Swaps in an antibody Fv against acylphosphatase

The target is acylphosphatase from Rhodohalobacter: MKFKEMKLLISGRVQGVGFRHFTRTNAGELGLKGWVRNLNNGDVEALLQGPENKLSEMIEKLKNGPLPARVDQIEVVSESDNPDDIGDNFKVVR

The starting antibody Fv is: VH: EVQLQQSGAELVRPGASVKLSCKASGYTFIDNRMHWVKQTPVHGLEWIGAIFLEQGIIVYNQKFKGKATLTADISSTTAYMELRSLTSEDSAVYFCISDRLSTRIDYWGQGTTLTVSS VL: DIVMTQSPSSLAVSAGEKVTLSCKSSQSSLIWKFLKENLAWYQQKPGLSPTLLIYWASKRASGVPDRFTGSGSGTDFTLTITSVQAEDLAVYYCKQYNYPSTFGGGTKLEIK

Backbone model:
Amino acid sequence: MKFKEMKLLISGRVQGVGFRHFTRTNAGELGLKGWVRNLNNGDVEALLQGPENKLSEMIEKLKNGPLPARVDQIEVVSESDNPDDIGDNFKVVR
Amino acid sequence: EVQLQQSGAELVRPGASVKLSCKASGYTFIDNRMHWVKQTPVHGLEWIGAIFLEQGIIVYNQKFKGKATLTADISSTTAYMELRSLTSEDSAVYFCISDRLSTRIDYWGQGTTLTVSS
Amino acid sequence: DIVMTQSPSSLAVSAGEKVTLSCKSSQSSLIWKFLKENLAWYQQKPGLSPTLLIYWASKRASGVPDRFTGSGSGTDFTLTITSVQAEDLAVYYCKQYNYPSTFGGGTKLEIK
């Protein structure tokens, strides 16, 4: 499987509903690297690195989100087959 | 109410550079993306690229990499596009467009006519 | 890049007629196809900037008359104008929002 990076924007009722914690927990279980943060405009931004099949699994989880959330749209802003090394964990950032 | 006011028409010579501006008002500037679009009779509307203002990410159409450079000044709520090494192929009307993911509603500037003539 | 192909390139119809414009994409809406299609339709009247008619493939923008209807999914999208009026003289463009974003070549609508 190809190791890739994807940067996502996620819109809907996605702030104040445990979405970043949901993202960190599920990304960690899938062995993905990266980070997630809230944007001032109400969207969530996530950077995901890992095997392509695990990235696809993660995106399916994000479409559902945690129970209080409503995910209206996901947008892939960028993809890379040659991602920079960002360490081994997935974290919530500011 | 949202307004995008673009700079005036430009007449320039081949080989020169030009910097077009798009002044935004009526919304929180960093919340949106700013796109640029080229219009010619032959090709219609062509998307040049966008700047994601909060994140500082710039995405270009491959056709315009090396031709266009997108920048913005947050404090003046103004976006810019510089076009370099101008040729007659660059003669067009250029639009700026502001949007955000959550609504998909966009706002267009009035357009700037660029004429490249020797 | 996703290529957007519009047809016909132009047409002329009488007022009151129904018009159907086609927009086809070279790829379906990626592996990230979610609940809403990333496709819009624009109307550009002579001498003016384009204006948004339809977003998310079928959602009418504010102030757009009911005679404009967007439909379709995947790779095949349609703009239908029922009972065309004189003010509908314009070029109509489709656009997909994935990056890099791309427009169709446009359809010029003339009223006889």

Numbering runs sequentially along each chain, and antibody residues are marked heavy or light. The site centres on target strands bearing Leu9, Gln73, Glu75 and Val77, flanked by a loop with Asn40 and Asn41 and a helix with Lys63. All structures and binding outcomes here are computed predictions, not measurements. Each variant is made from, and compared with, the incumbent, the best design so far.

1. Problem: What does light S29H+E37K do to the starting design? Solution: The pair is expected to help and becomes the incumbent. Neither old residue has a steady target contact, nor does light His29, while light Lys37 grazes target Asp72. Heavy Glu54 gains a hydrogen bond to target Asn40, and light Trp56 settles against Asp72. A positive charge plausibly suits that aspartate better than a negative one, but neither swap is tested alone.

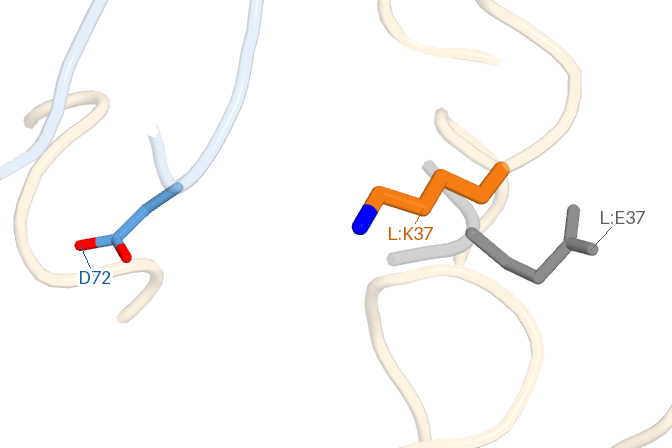
Light E37K beside target Asp72, with the old side chain gray, the new one orange and the target blue. These views use one predicted model apiece and draw its polar contacts as dashes; the text goes by what most predictions agree on, which may be fewer bonds.

2. Problem: How does light Y99N fare? Solution: It brings a large predicted loss. Light Tyr99 rests on target Val77 and makes a backbone-to-backbone hydrogen bond with target Val76. With asparagine, no reliable binding arrangement emerges. The ring may hold that backbone in place.

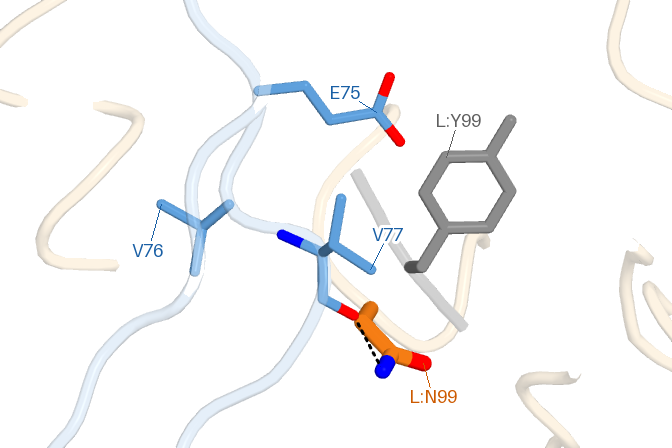
Light Y99N with target Glu75, Val76 and Val77.

3. Problem: What follows from heavy I57V? Solution: The swap is expected to hurt. Heavy Ile57 brushes target Lys7 and Glu45, whereas the shorter valine reaches only Lys7. Target Gln73 loses hydrogen bonds from light Asn38 and Trp56 but gains contact with heavy Arg104. These scattered changes do not clearly explain the result.

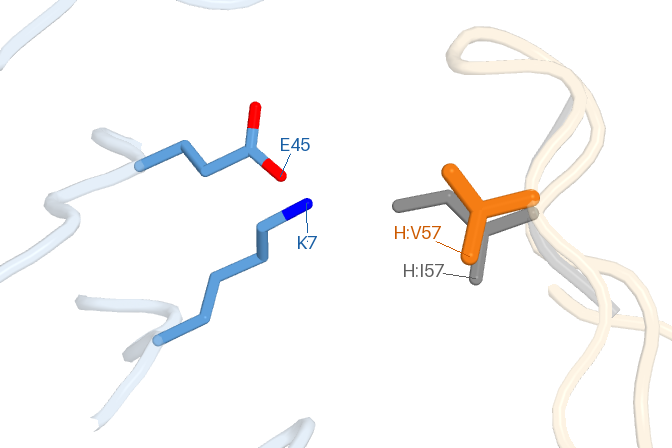
Heavy I57V with target Lys7 and Glu45.

4. Problem: What is the effect of light N38F? Solution: It is predicted to be severely damaging. Light Asn38 hydrogen-bonds to target Gln73 and the backbone of target Ile74, while the variant cannot be placed with confidence. Phenylalanine's side chain cannot make those bonds and may crowd the strand.

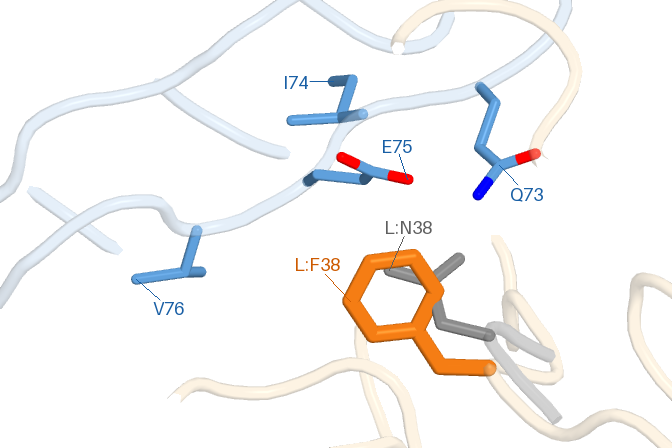
Light N38F laid onto the incumbent's pose, with target Gln73, Ile74, Glu75 and Val76.

5. Problem: How does heavy D31Y compare with the incumbent? Solution: It is a predicted gain and is carried forward. Heavy Asp31 lies against target Asn41 and hydrogen-bonds to it through its own backbone. Tyrosine keeps both interactions and also covers target Asn40, suggesting that a broad ring suits this loop. The gain comes although light Asn38 and Trp56 lose their bonds to target Gln73, and Trp56 leaves target Asp72.

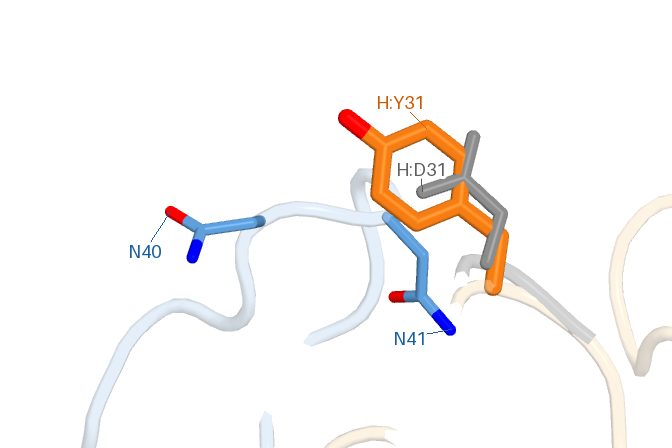
Heavy D31Y with target Asn40 and Asn41.

6. Problem: What happens with heavy F52M? Solution: The model predicts a loss. Heavy Phe52 spans target Leu9 and Val77, but methionine keeps only Val77. Light Tyr97 also leaves target Glu75, and new contacts elsewhere with target Glu45, Ser56 and Ile59 do not compensate. A flat ring probably covers this hydrophobic patch better than a flexible chain.

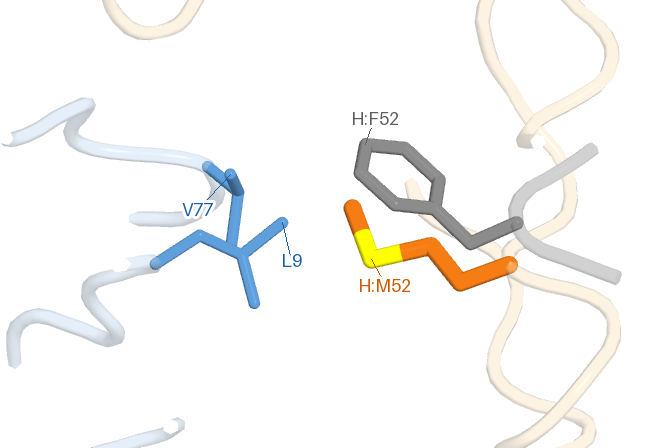
Heavy F52M with target Leu9 and Val77.

7. Problem: What does light F34P do? Solution: It is expected to hurt badly. Light Phe34 leans on target Glu60 and Lys63 in the helix, and with proline the model finds no convincing complex. Proline removes the aromatic surface and restricts the backbone, so lost packing or a distorted CDR-L1 could be responsible.

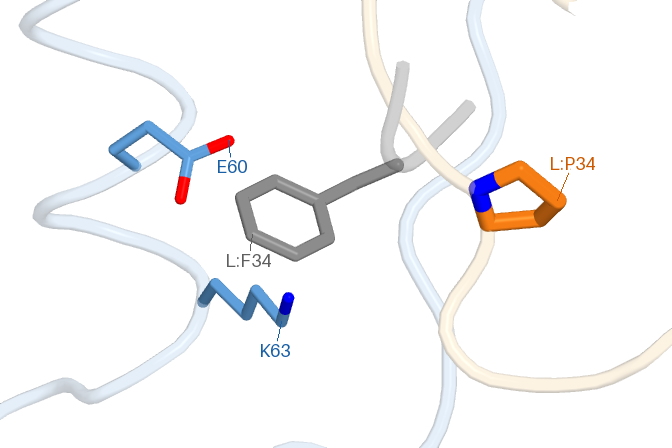
Light F34P with target Glu60 and Lys63.

8. Problem: How does heavy R33N turn out? Solution: The predicted loss is large. Heavy Arg33 forms a salt bridge with target Glu75, whereas the variant has no dependable pose. Asparagine is shorter and uncharged, so the missing charge pair is a likely cause.

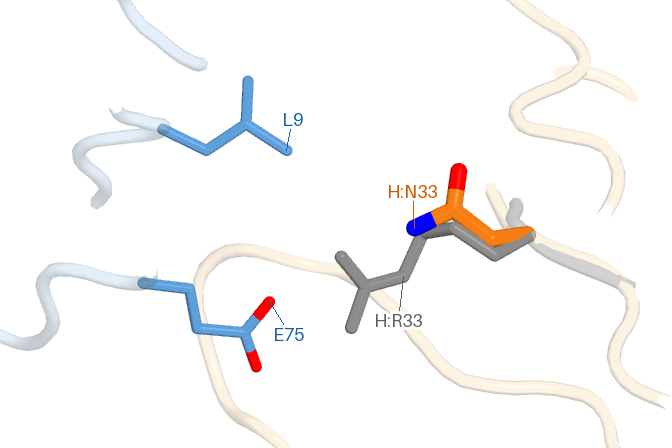
Heavy R33N laid onto the incumbent's pose, with target Leu9 and Glu75.

9. Problem: What comes of heavy Y31N? Solution: It is predicted to be damaging. Like the original aspartate, asparagine keeps the packing and backbone hydrogen bond with target Asn41 but misses Asn40, which supports the value of tyrosine's reach. Elsewhere, the light chain regains its bonds to target Gln73, while light Phe34 leaves target Lys63.

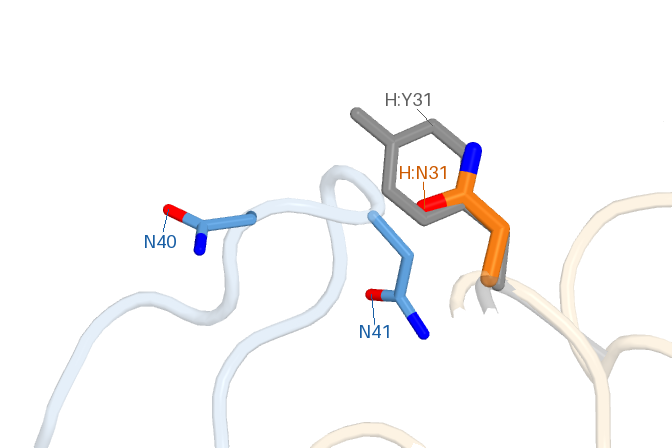
Heavy Y31N with target Asn40 and Asn41.

10. Problem: What is the effect of light L30S? Solution: It is predicted to be tolerated, faring about the same, and the incumbent stays. Neither side chain contacts the target steadily, which may explain the indifference. Light Phe34 loses its contact with target Lys63 at no evident cost.

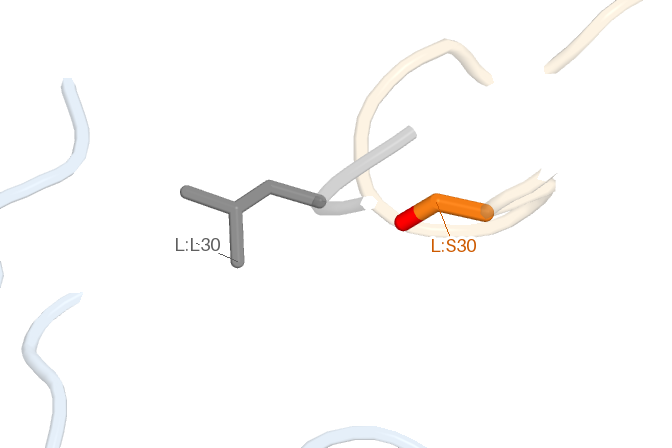
Light L30S, with the incumbent laid onto the new pose and no target residue near enough to draw.

11. Problem: How does heavy Y31S fare? Solution: It is expected to hurt greatly. Heavy Tyr31 covers target Asn40 and Asn41, but serine only skims Asn41 and loses the backbone hydrogen bond. So small a side chain may leave the loop poorly seated.

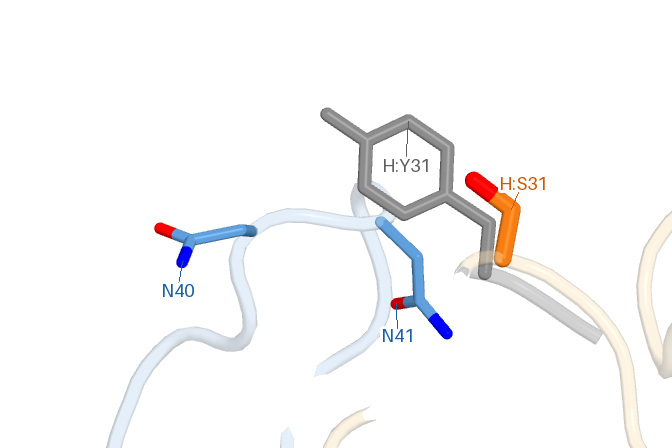
Heavy Y31S with target Asn40 and Asn41.

12. Problem: What happens with heavy Y31T? Solution: This too is a large predicted loss, although light Asn38 regains its bond to target Gln73. Threonine sits against target Asn41 without tyrosine's Asn40 contact or backbone hydrogen bond. Losing that bond may be why serine and threonine fare worse than asparagine.

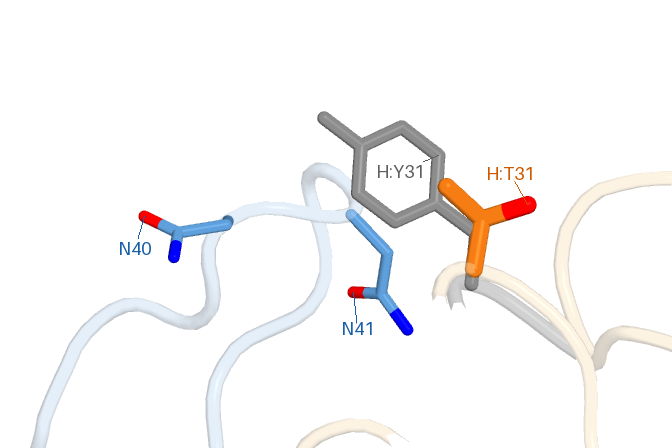
Heavy Y31T with target Asn40 and Asn41.

13. Problem: What does heavy Y31L+L101Y do? Solution: Together the swaps are predicted to be damaging. Heavy Leu31 still covers target Asn40 and Asn41 but lacks the backbone hydrogen bond. Heavy Leu101 nestles among target Leu9, Ile10, Ser11, Gln73 and Glu75, whereas tyrosine there meets only target Asp43. The ring may be too bulky for that niche, but the effects of the swaps cannot be separated.

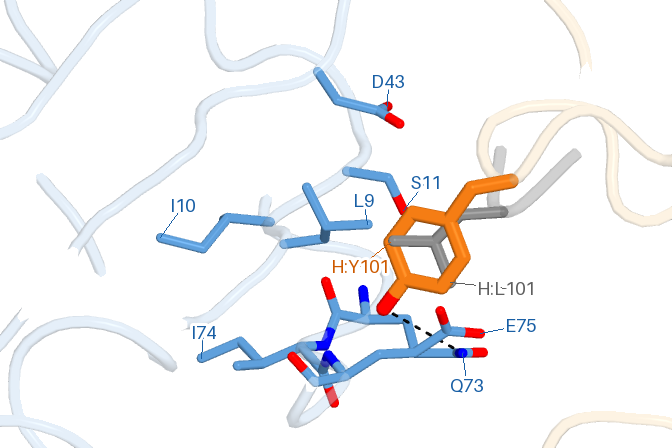
Heavy L101Y with target Leu9, Ile10, Ser11, Asp43, Gln73, Ile74 and Glu75.

14. Problem: What follows from light S28M? Solution: It is expected to hurt. Neither serine nor methionine holds a target contact here. Nearby, light His29 bonds to target Glu79, light Ile31 meets target Val76, and light Phe34 trades target Lys63 for Ser56. The loop appears to shift, but the contacts leave the loss unexplained.

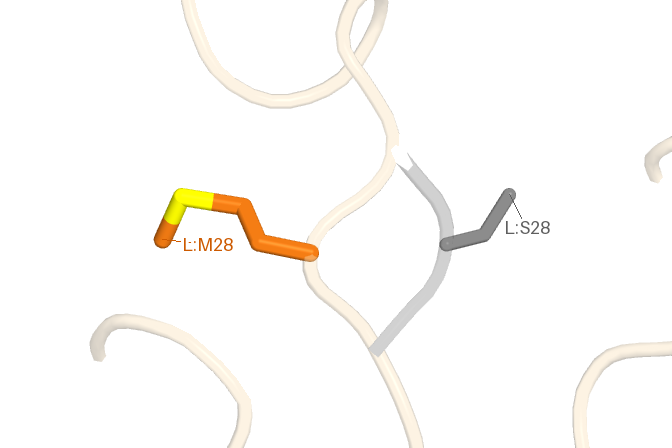
Light S28M, with the incumbent laid onto the new pose and no target residue near enough to draw.

15. Problem: How does light N98F turn out? Solution: It gives a predicted loss. Light Asn98 touches target Val76 and hydrogen-bonds to its backbone, while phenylalanine makes no lasting contact. Light Asn38 and Tyr99 also lose their bonds to the target backbone, although Tyr99 picks up target Glu75. The small amide seems to support a network along this strand.

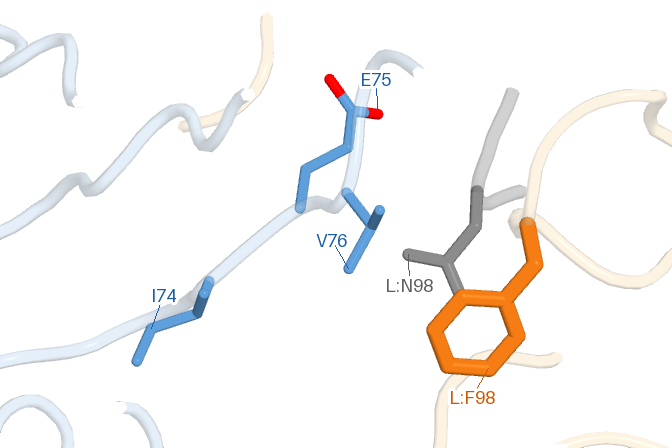
Light N98F with target Ile74, Glu75 and Val76.

16. Problem: What comes of light Y97S? Solution: It is predicted to be advantageous and becomes the incumbent. Light Tyr97 presses against target Glu75, whereas serine hydrogen-bonds to it. Light Leu30 now reaches target Met6, Glu52 and Leu55, while heavy Arg104 loses its salt bridge to Glu75 and light Leu35 leaves target Ile74. The smaller side chain may let the light chain settle more closely.

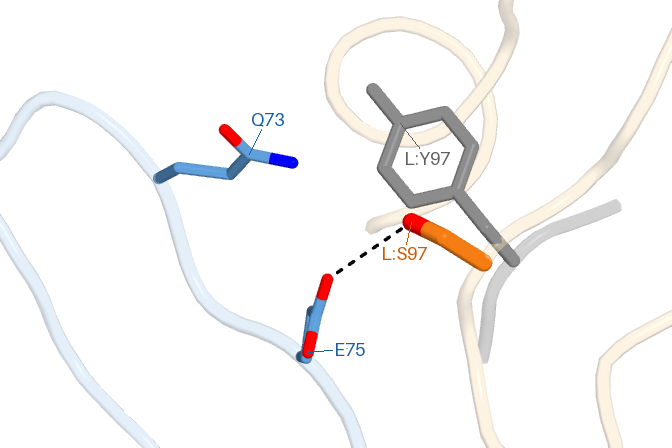
Light Y97S with target Gln73 and Glu75.

The best design overall combines heavy D31Y with light S29H+E37K+Y97S. It is a large predicted gain over the start, with a confidently modelled interface.

Its sequence is: VH: EVQLQQSGAELVRPGASVKLSCKASGYTFIYNRMHWVKQTPVHGLEWIGAIFLEQGIIVYNQKFKGKATLTADISSTTAYMELRSLTSEDSAVYFCISDRLSTRIDYWGQGTTLTVSS VL: DIVMTQSPSSLAVSAGEKVTLSCKSSQSHLIWKFLKKNLAWYQQKPGLSPTLLIYWASKRASGVPDRFTGSGSGTDFTLTITSVQAEDLAVYYCKQSNYPSTFGGGTKLEIK

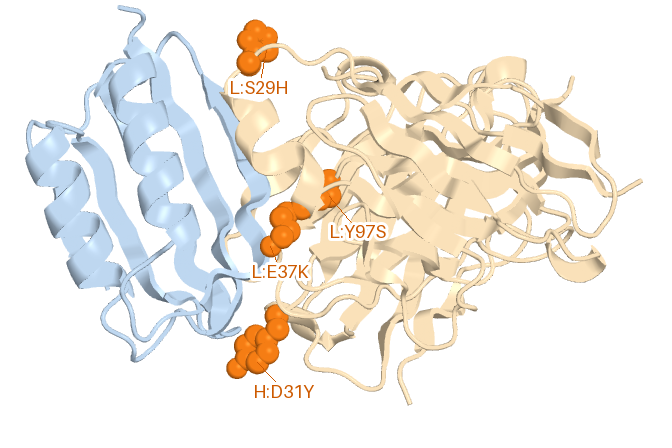
The final complex, with the target pale blue, the antibody pale orange and side chains that differ from the start as orange spheres.

What does this target want from a binder? Along the target strand from Gln73 to Val77, the predictions favor compact hydrogen-bonding side chains at light Asn38, Ser97 and Asn98, a ring at light Tyr99, and a positive charge at heavy Arg33 facing target Glu75. They also favor an aromatic heavy Phe52 over target Val77 and a broad heavy Tyr31 across target Asn40 and Asn41. Aliphatic heavy Leu101 near target Leu9 and light Lys37 near target Asp72 look suitable, though both positions change only in paired swaps.

Toward the target helix, the final model favors hydrophobic packing by light Leu30 and Phe34 around target Ile59, with light Lys33 pairing with target Glu60. Serine is tolerated at light position 30 before that leucine engages, so the tolerance may not carry over. The predictions argue against phenylalanine at light 38 or 98, proline at light 34, methionine at light 28 or heavy 52, small side chains at heavy 31, and shortening heavy Arg33, heavy Ile57 or light Tyr99.